# Recognizing a Mixed Surface on Peptide Deformylase

A partner for this site on Roseobacteraceae peptide deformylase must cover a hydrophobic helical face, rich in methionine and isoleucine, while accommodating the charged side chains and exposed backbone beside it. Burying the nonpolar surface is generally favorable, but polar groups stripped of water need new partners. The binder here is a 75-residue miniprotein that presents two helices to the site. All structures and outcomes are computed rather than measured, and real binding may differ.

Target sequence: MAGVRSMIRTMREILTILEHPHPCLRTVCAPAKGEVNGLIRGMFDAMYRAPGRGLAAPQVGEPIRLFVMDPSWRDGLPDPRVFVNPEIVARQGHQVNEEACLSIPGTTRRLERARRVVLAYDGRNGRRQESFEGFVAAIVQHEVDHLDGVLILDHPQAA

Starting binder: SEEKEATRRELEEAKSLYEDAKKQLRMFSKRYREVKASGKSPEWAAQALKTVRQLKALIAKLREAMRGLTEKLKQ

Modelled complex:
């Protein structure tokens, strides 16, 4: 009984979140191909352990175009989402948020982001588009930046 | 029995974790070879190798646990 549960806890800690200036964080990621389900589980485990609300695959050493997010699990409303080969196809408006990055511990930056984005990504039944706004749109833009090797440090600070 | 049913659930959890660990092992093994061959970052190669080693150790423990749980269901 305790043995398998202990191994589950061990698995949840296998993936290490890489920290700036690790070179994987600066890699322009390649398209995700093939089966990524094991990586997705490991990315969620790392994100929840940290804790965080989003994580991109290069942050765990796999420079492919994949990110996960769960914007509301810390409020008791888990909503895990997976985005394979995401692309922001529209941006509207602006907002300023204070952002932190799991790969840059102890640092926050005030950043201007689009208030609303339309994200294209690979779904189970083909390419999909979805709109996000506000705080969740900021997460989406943050994670897509990672796939292009862009960190919050690269953005001008907002007032 | 409740004990046998709990053992079956534990075995299914172990099998699921084993399959996930194997998928991660394949991915990070491939990444390790690519980074090492590139020569660009010994640190990245070492980190990938650490992940590979941890996954191999976990897979070995899972294999043994699944064997023991299977034997327990025979009793």
């Amino acid at each position: 009984m305790a043995g398998v549960r202990s191994m589950i806890r061990t698995m949840r800690e296998i993936l290490t979140i890489l920290e700036h200036p690790h070179p994987c964080l600066r890699t322009v990621c390649a398209p995700a191909k093939g089966e990524v389900n094991g990586l997705i589980r490991g990315m969620f485990d790392a994100m929840y352990r940290a804790p965080g609300r989003g994580l991109a695959a290069p942050q765990v050493g796999e420079p492919i175009r994949l990110f996960v997010m769960d914007p509301s699990w810390r409020d008791g409303l888990p909503d895990p989402r997976v985005f394979v080969n995401p692309e922001i196809v529209a941006r509207q408006g602006h907002q300023v948020n204070e952002e932190a990055c799991l790969s840059i511990p102890g640092t926050t930056r005030r950043l201007e982001r689009a208030r609303r984005v339309v994200l294209a990504y690979d779904g189970r039944n083909g390419r999909r588009q979805e709109s996000f706004e506000g705080f969740v749109a900021a997460i989406v833009q943050h994670e897509v930046d990672h796939l292009d090797g862009v960190l919050i440090l690269d953005h001008p600070q907002a007032a | 029995s409740e004990e046998k049913e709990a053992t079956r659930r534990e075995l299914e959890e172990a099998k699921s974790l084993y399959e996930d660990a194997k998928k991660q092992l394949r991915m990070f093994s491939k990444r390790y070879r690519e980074v090492k061959a590139s020569g660009k970052s010994p640190e990245w190669a070492a980190q990938a190798l650490k992940t590979v080693r941890q996954l191999k150790a976990l897979i070995a423990k899972l294999r043994e646990a699944m064997r023991g749980l299977t034997e327990k269901l025979k009793q």

Each candidate is made from, and compared with, the incumbent, the best design so far. All mutations are in the binder, and target residues are identified as such.

## 1. A21L and E43L

This pair is predicted to diminish binding greatly. In the incumbent, Ala21 on the first helix rests against target Met11, while Glu43 on the second only grazes target His22. The candidate has no reliable binding geometry. Leucine may crowd the methionine, but neither mutation is tested alone.

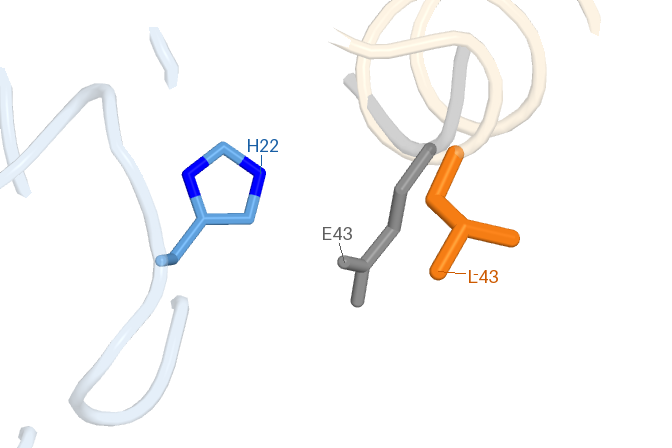
E43L near target His22, overlaid on the earlier pose, with the old side chain in gray, the new in orange and target residues in blue. These views use one predicted model apiece and draw its polar contacts as dashes; a bond that most other predictions lack is treated as absent in the text.

## 2. K23E

With K23E, predicted affinity falls sharply. Lys23, on the first helix, merely brushes target Glu35 and Gly38, yet reversing its charge leaves the binder's placement uncertain. Repulsion from that target glutamate may contribute in this sequence context.

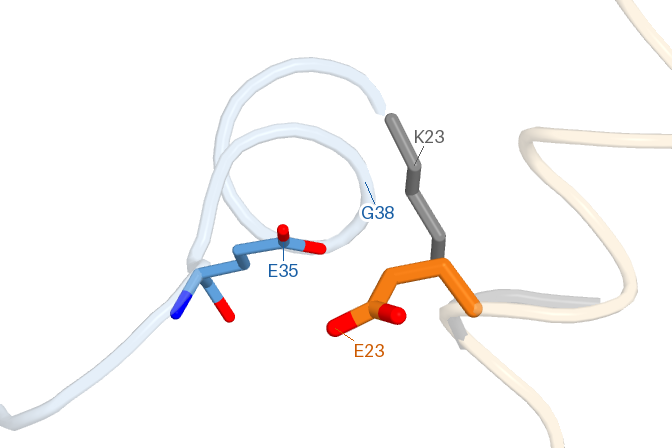
K23E overlaid on the earlier pose, beside target Glu35 and Gly38.

## 3. F28Y and E43Q

This candidate is inferior by the score. Phe28, on the first helix, lies against target Leu15, Leu39 and Glu62, whereas neither Tyr28 nor Gln43 holds a persistent contact. The added hydroxyl may be hard to accommodate, though the mutations' effects cannot be separated.

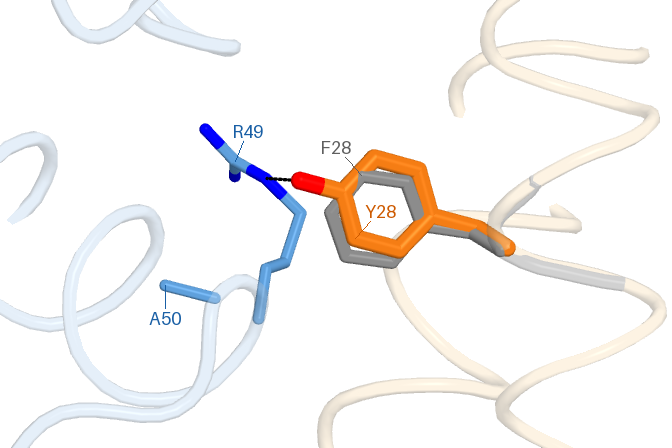
F28Y with the old binder overlaid on the new pose, showing target Arg49 and Ala50.

## 4. F28R

F28R is expected to reduce affinity severely. A flexible cation replaces the ring that meets target Leu15, Leu39 and Glu62, and no dependable complex emerges. In this background, arginine apparently cannot repay the lost nonpolar contact.

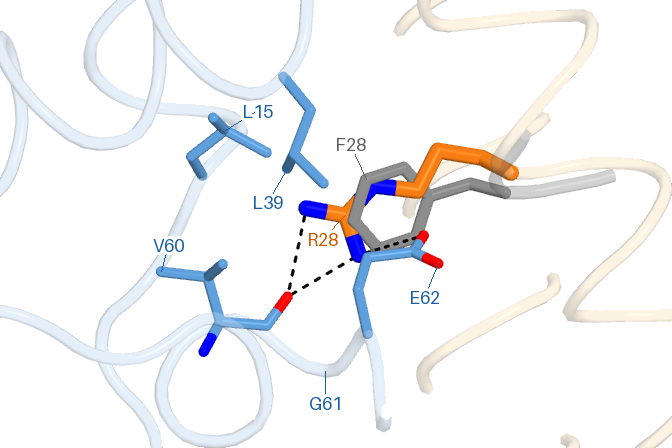
F28R among target Leu15, Leu39, Val60, Gly61 and Glu62.

## 5. Q24N and M27W

These first-helix mutations are far inferior by the score. Gln24 touches target Met11 and hydrogen-bonds to the backbone of target Gly38, while Met27 fits against target Val36, Leu39 and Glu62. Asparagine may be too short for that bond, or tryptophan too bulky, but the candidate's placement is too uncertain to tell.

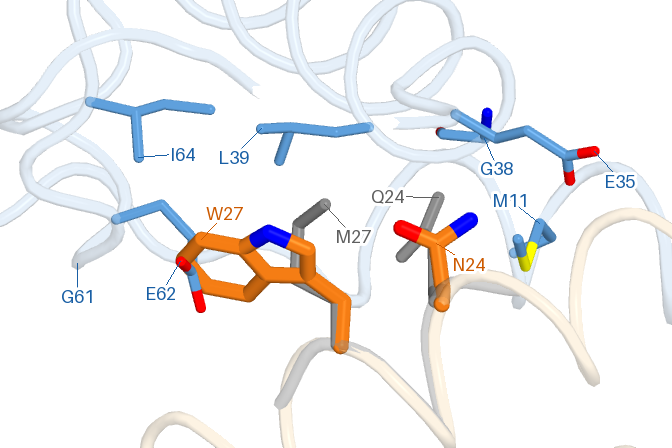
Q24N and M27W overlaid on the earlier pose, near target Met11, Gly38, Leu39 and Glu62.

## 6. L17M and Q54F

Predicted affinity drops steeply with this pair. Leu17, on the first helix, covers target Met7, Ile8 and Met11, and Gln54, on the second, meets target Ile14. Both replacements are nonpolar, like the surface they face, yet no credible docking results. The contacts do not explain why.

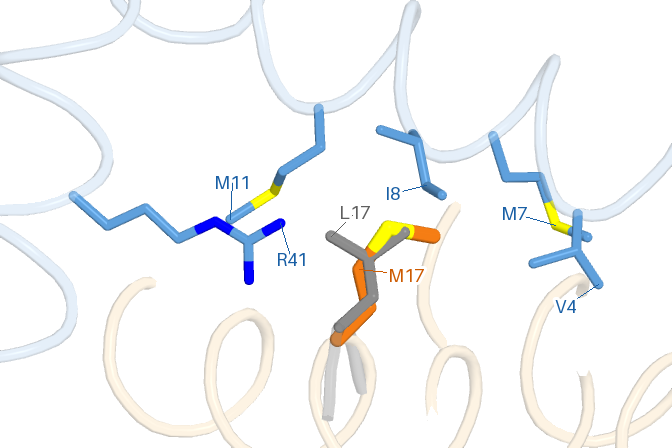
L17M overlaid on the earlier pose, facing target Met7, Ile8 and Met11.

## 7. K23E and F28R

Together, these mutations are predicted to boost binding greatly, and the candidate becomes the incumbent. Where lysine made only glancing contact, Glu23 lies against target Val36 and Gly38 and hydrogen-bonds to the backbone of target Asn37, Gly38 and Leu39. These begin a helix, where free amide NH groups typically welcome a carboxylate.

Arg28 gives up phenylalanine's leucine contacts for a salt bridge with target Glu62 and hydrogen bonds to the backbone of target Ile14 and Val60. Elsewhere, Ala14 leaves target Val4, Ala21 eases off target Met11, and Gln24 loses its backbone bond.

Each mutation alone is strongly unfavorable, so the benefit belongs to the combination. Plausibly, both polar anchors are needed to hold an adjusted binding geometry.

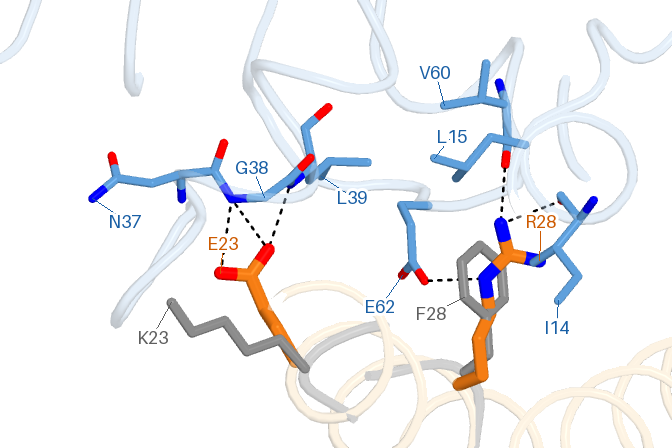
K23E and F28R with target Ile14, Asn37, Gly38, Leu39, Val60 and Glu62.

## 8. D20E and W44Y

This pair is expected to reduce affinity greatly. Asp20, on the first helix, touches target Gly38 and pairs with target Arg41. Trp44, on the second, spans target His22, Pro23, Cys24 and Pro63. The candidate cannot be placed reliably. A smaller ring may cover that patch poorly, although its effect is not isolated.

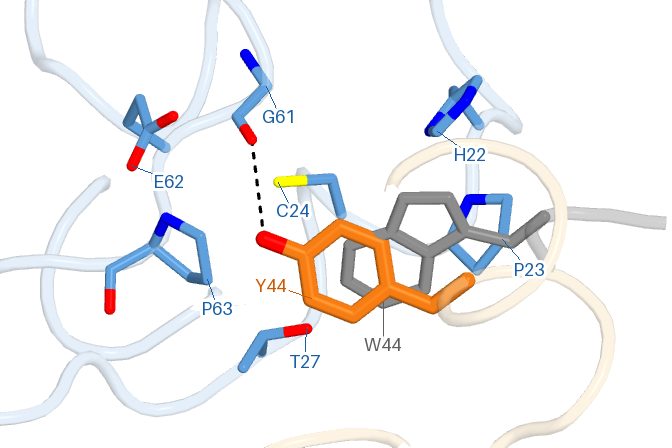
W44Y beside target His22, Pro23, Cys24 and Pro63.

## 9. Q24F

With Q24F, predicted affinity rises, and the mutation is carried forward. The incumbent's Gln24 contacts only target Met11, whereas Phe24 also reaches target Leu15, Gly38 and Leu39. Arg28 gains a bond to the backbone of target Gly61. With glutamine's hydrogen bond already gone, a nonpolar side chain probably suits this hydrophobic recess better.

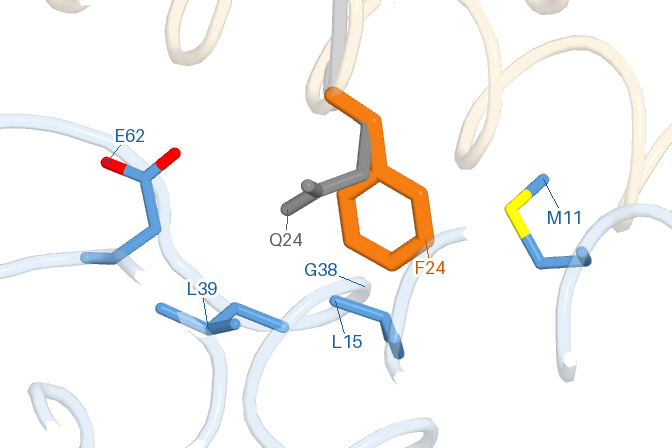
Q24F among target Met11, Leu15, Gly38 and Leu39.

## 10. E23F and W44A

The result is far inferior by the score. Phe23 still lies along the target around its Val36 and Gly38 but cannot make glutamate's backbone hydrogen bonds. Ala44 has no lasting contact with the patch tryptophan covered, and Asp20, Met27 and Arg28 each lose an interaction. Either mutation could account for the decline.

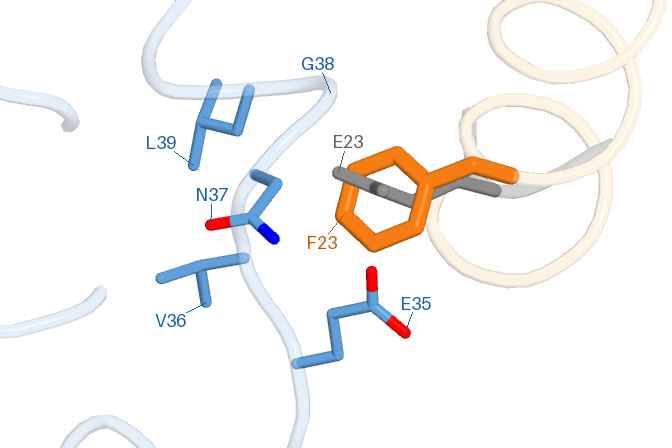
E23F against target Glu35, Val36, Asn37, Gly38 and Leu39.

## 11. M27N and Q54F

These mutations are predicted to diminish binding sharply. Asn27 abandons methionine's contacts with target Val36 and Leu39 and scarcely reaches target Glu62, while Arg28 loses bonds to the backbone of target Ile14 and Gly61. Phe54 keeps target Ile14 and adds target Thr10. Lost packing at position 27 is a plausible cause, but Q54F appears in both this candidate and the sixth and may share responsibility.

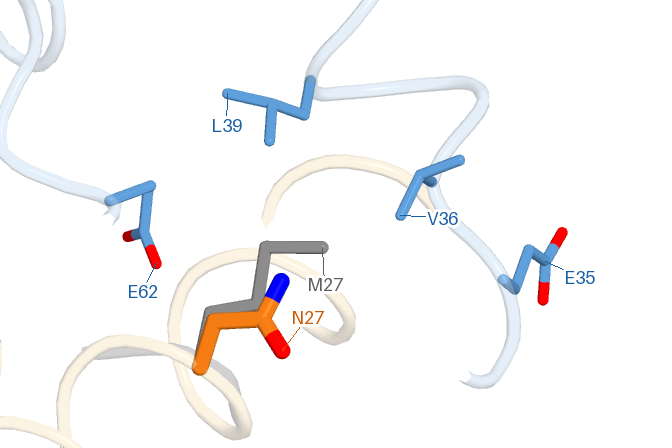
M27N near target Glu35, Val36, Leu39 and Glu62.

## 12. D20E and A21M

Predicted affinity is essentially unchanged, so the incumbent stays. Glu20 preserves the salt bridge with target Arg41, and Met21 engages target Met11 more fully than alanine does. However, Leu17 loses target Met7, and Glu23 loses its bond to target Leu39. Gains and losses appear to cancel.

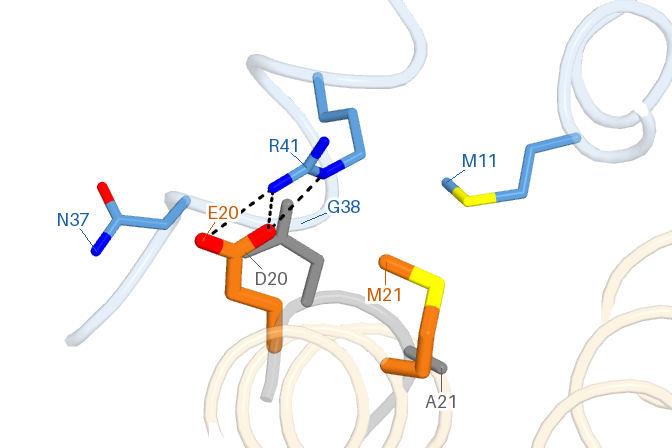
D20E and A21M with target Met11, Asn37, Gly38 and Arg41.

## 13. F24V and Q47E

This pair is expected to enhance affinity, and both mutations are retained. Val24 keeps target Met11 and Leu15 while releasing target Gly38 and Leu39. Glu47, on the second helix, hydrogen-bonds to target His22 as glutamine did. Glu23 regains its bond to target Asn37, although Arg28 and Thr51 lose some packing. Valine may let the neighboring glutamate settle, or the new carboxylate may suit histidine better, but neither effect is isolated.

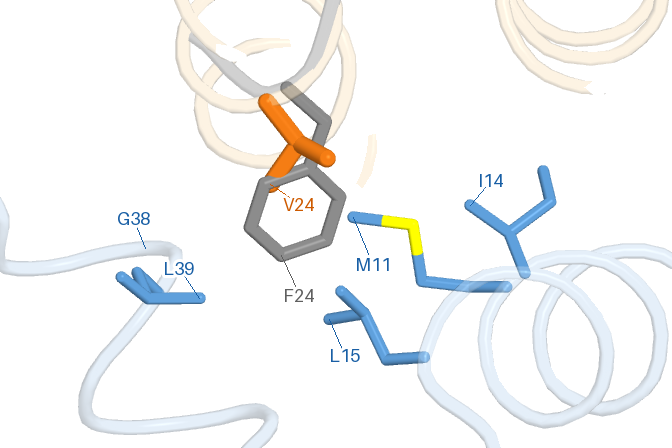
F24V among target Met11, Ile14, Leu15, Gly38 and Leu39.

## 14. R28Y and W44Y

Predicted affinity falls steeply with these tyrosines. Tyr28 keeps the backbone bond to target Val60 and touches target Leu15 and Gly61, but forfeits the salt bridge with target Glu62. Tyr44 gains a backbone bond to target Gly61 while losing target Pro23 and Pro63. The new contacts apparently cannot replace the ion pair, the broad indole surface, or both.

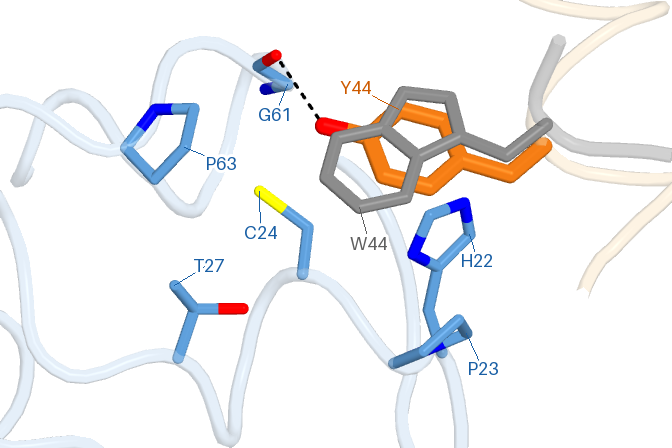
W44Y with target His22, Pro23, Cys24, Gly61 and Pro63.

## 15. R28F and R31E

This candidate is far inferior by the score. Arg28 and Arg31, a helical turn apart, both form salt bridges with target Glu62, and Arg31 also leans on target Pro63. Removing both cations and placing an acid near that glutamate probably explains why no well-defined complex is predicted.

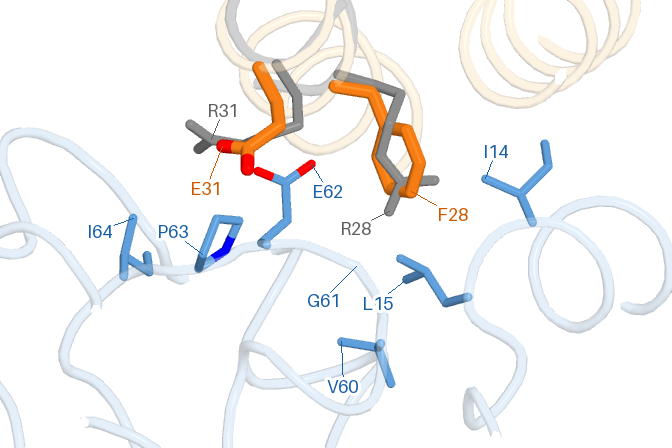
R28F and R31E overlaid on the earlier pose, near target Val60, Glu62 and Pro63.

## 16. R28T and L62I

This pair is expected to reduce affinity. Thr28 hardly reaches target Glu62, losing both the salt bridge and the backbone bond to target Val60. On the binder's second helix, Ile62 meets target Met7 as leucine did. The contacts point toward the shortened side chain at position 28, without excluding a cost from isoleucine.

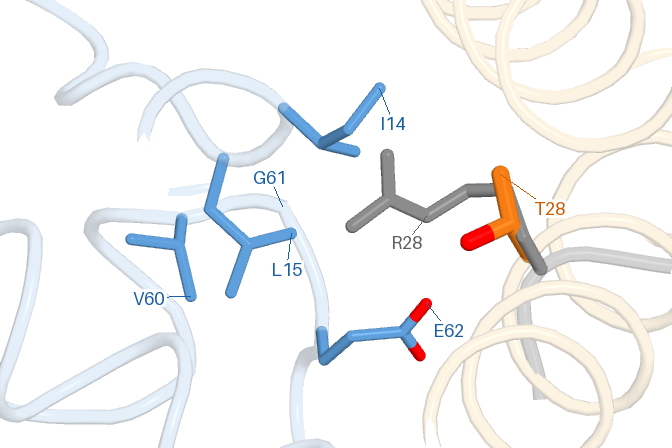
R28T near target Leu15, Val60, Gly61 and Glu62.

## What the site asks of a binder

The best design overall is candidate 13, which differs from the start by K23E, Q24V, F28R and Q47E. It is far superior to the start by the score, and its interface is predicted with confidence.

Final binder: SEEKEATRRELEEAKSLYEDAKEVLRMRSKRYREVKASGKSPEWAAEALKTVRQLKALIAKLREAMRGLTEKLKQ

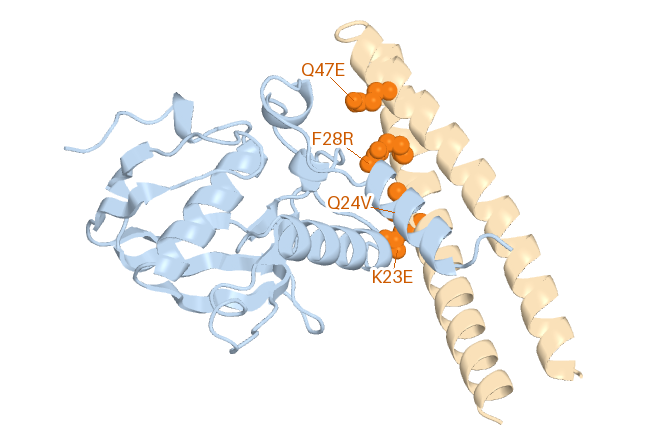
The whole final complex, with the target in pale blue, the binder in pale orange and side chains that differ from the start as orange spheres.

The predictions favor a nonpolar center. The binder's Leu17, Val24, Leu55, Leu58 and Leu62 collectively cover target Met7, Ile8, Met11, Ile14 and Leu15. Met27 supplies a flexible nonpolar chain against target Val36 and Leu39, and Trp44 lays a broad ring across the patch containing target Pro23 and Pro63.

Around that center, they favor matched polar groups, above all Glu23 and Arg28 together: a carboxylate for the backbone at the start of a target helix, and a long cation for target Val60 and Glu62. Arg31 shares that glutamate, Asp20 pairs with target Arg41, and Glu47 hydrogen-bonds to target His22.

The predictions disfavor introducing either Glu23 or Arg28 without the other. On the less direct evidence of paired mutations, they also argue against shrinking Trp44, exchanging Met27 for a short polar or bulky aromatic residue, placing phenylalanine at position 54, or removing the cations that face target Glu62.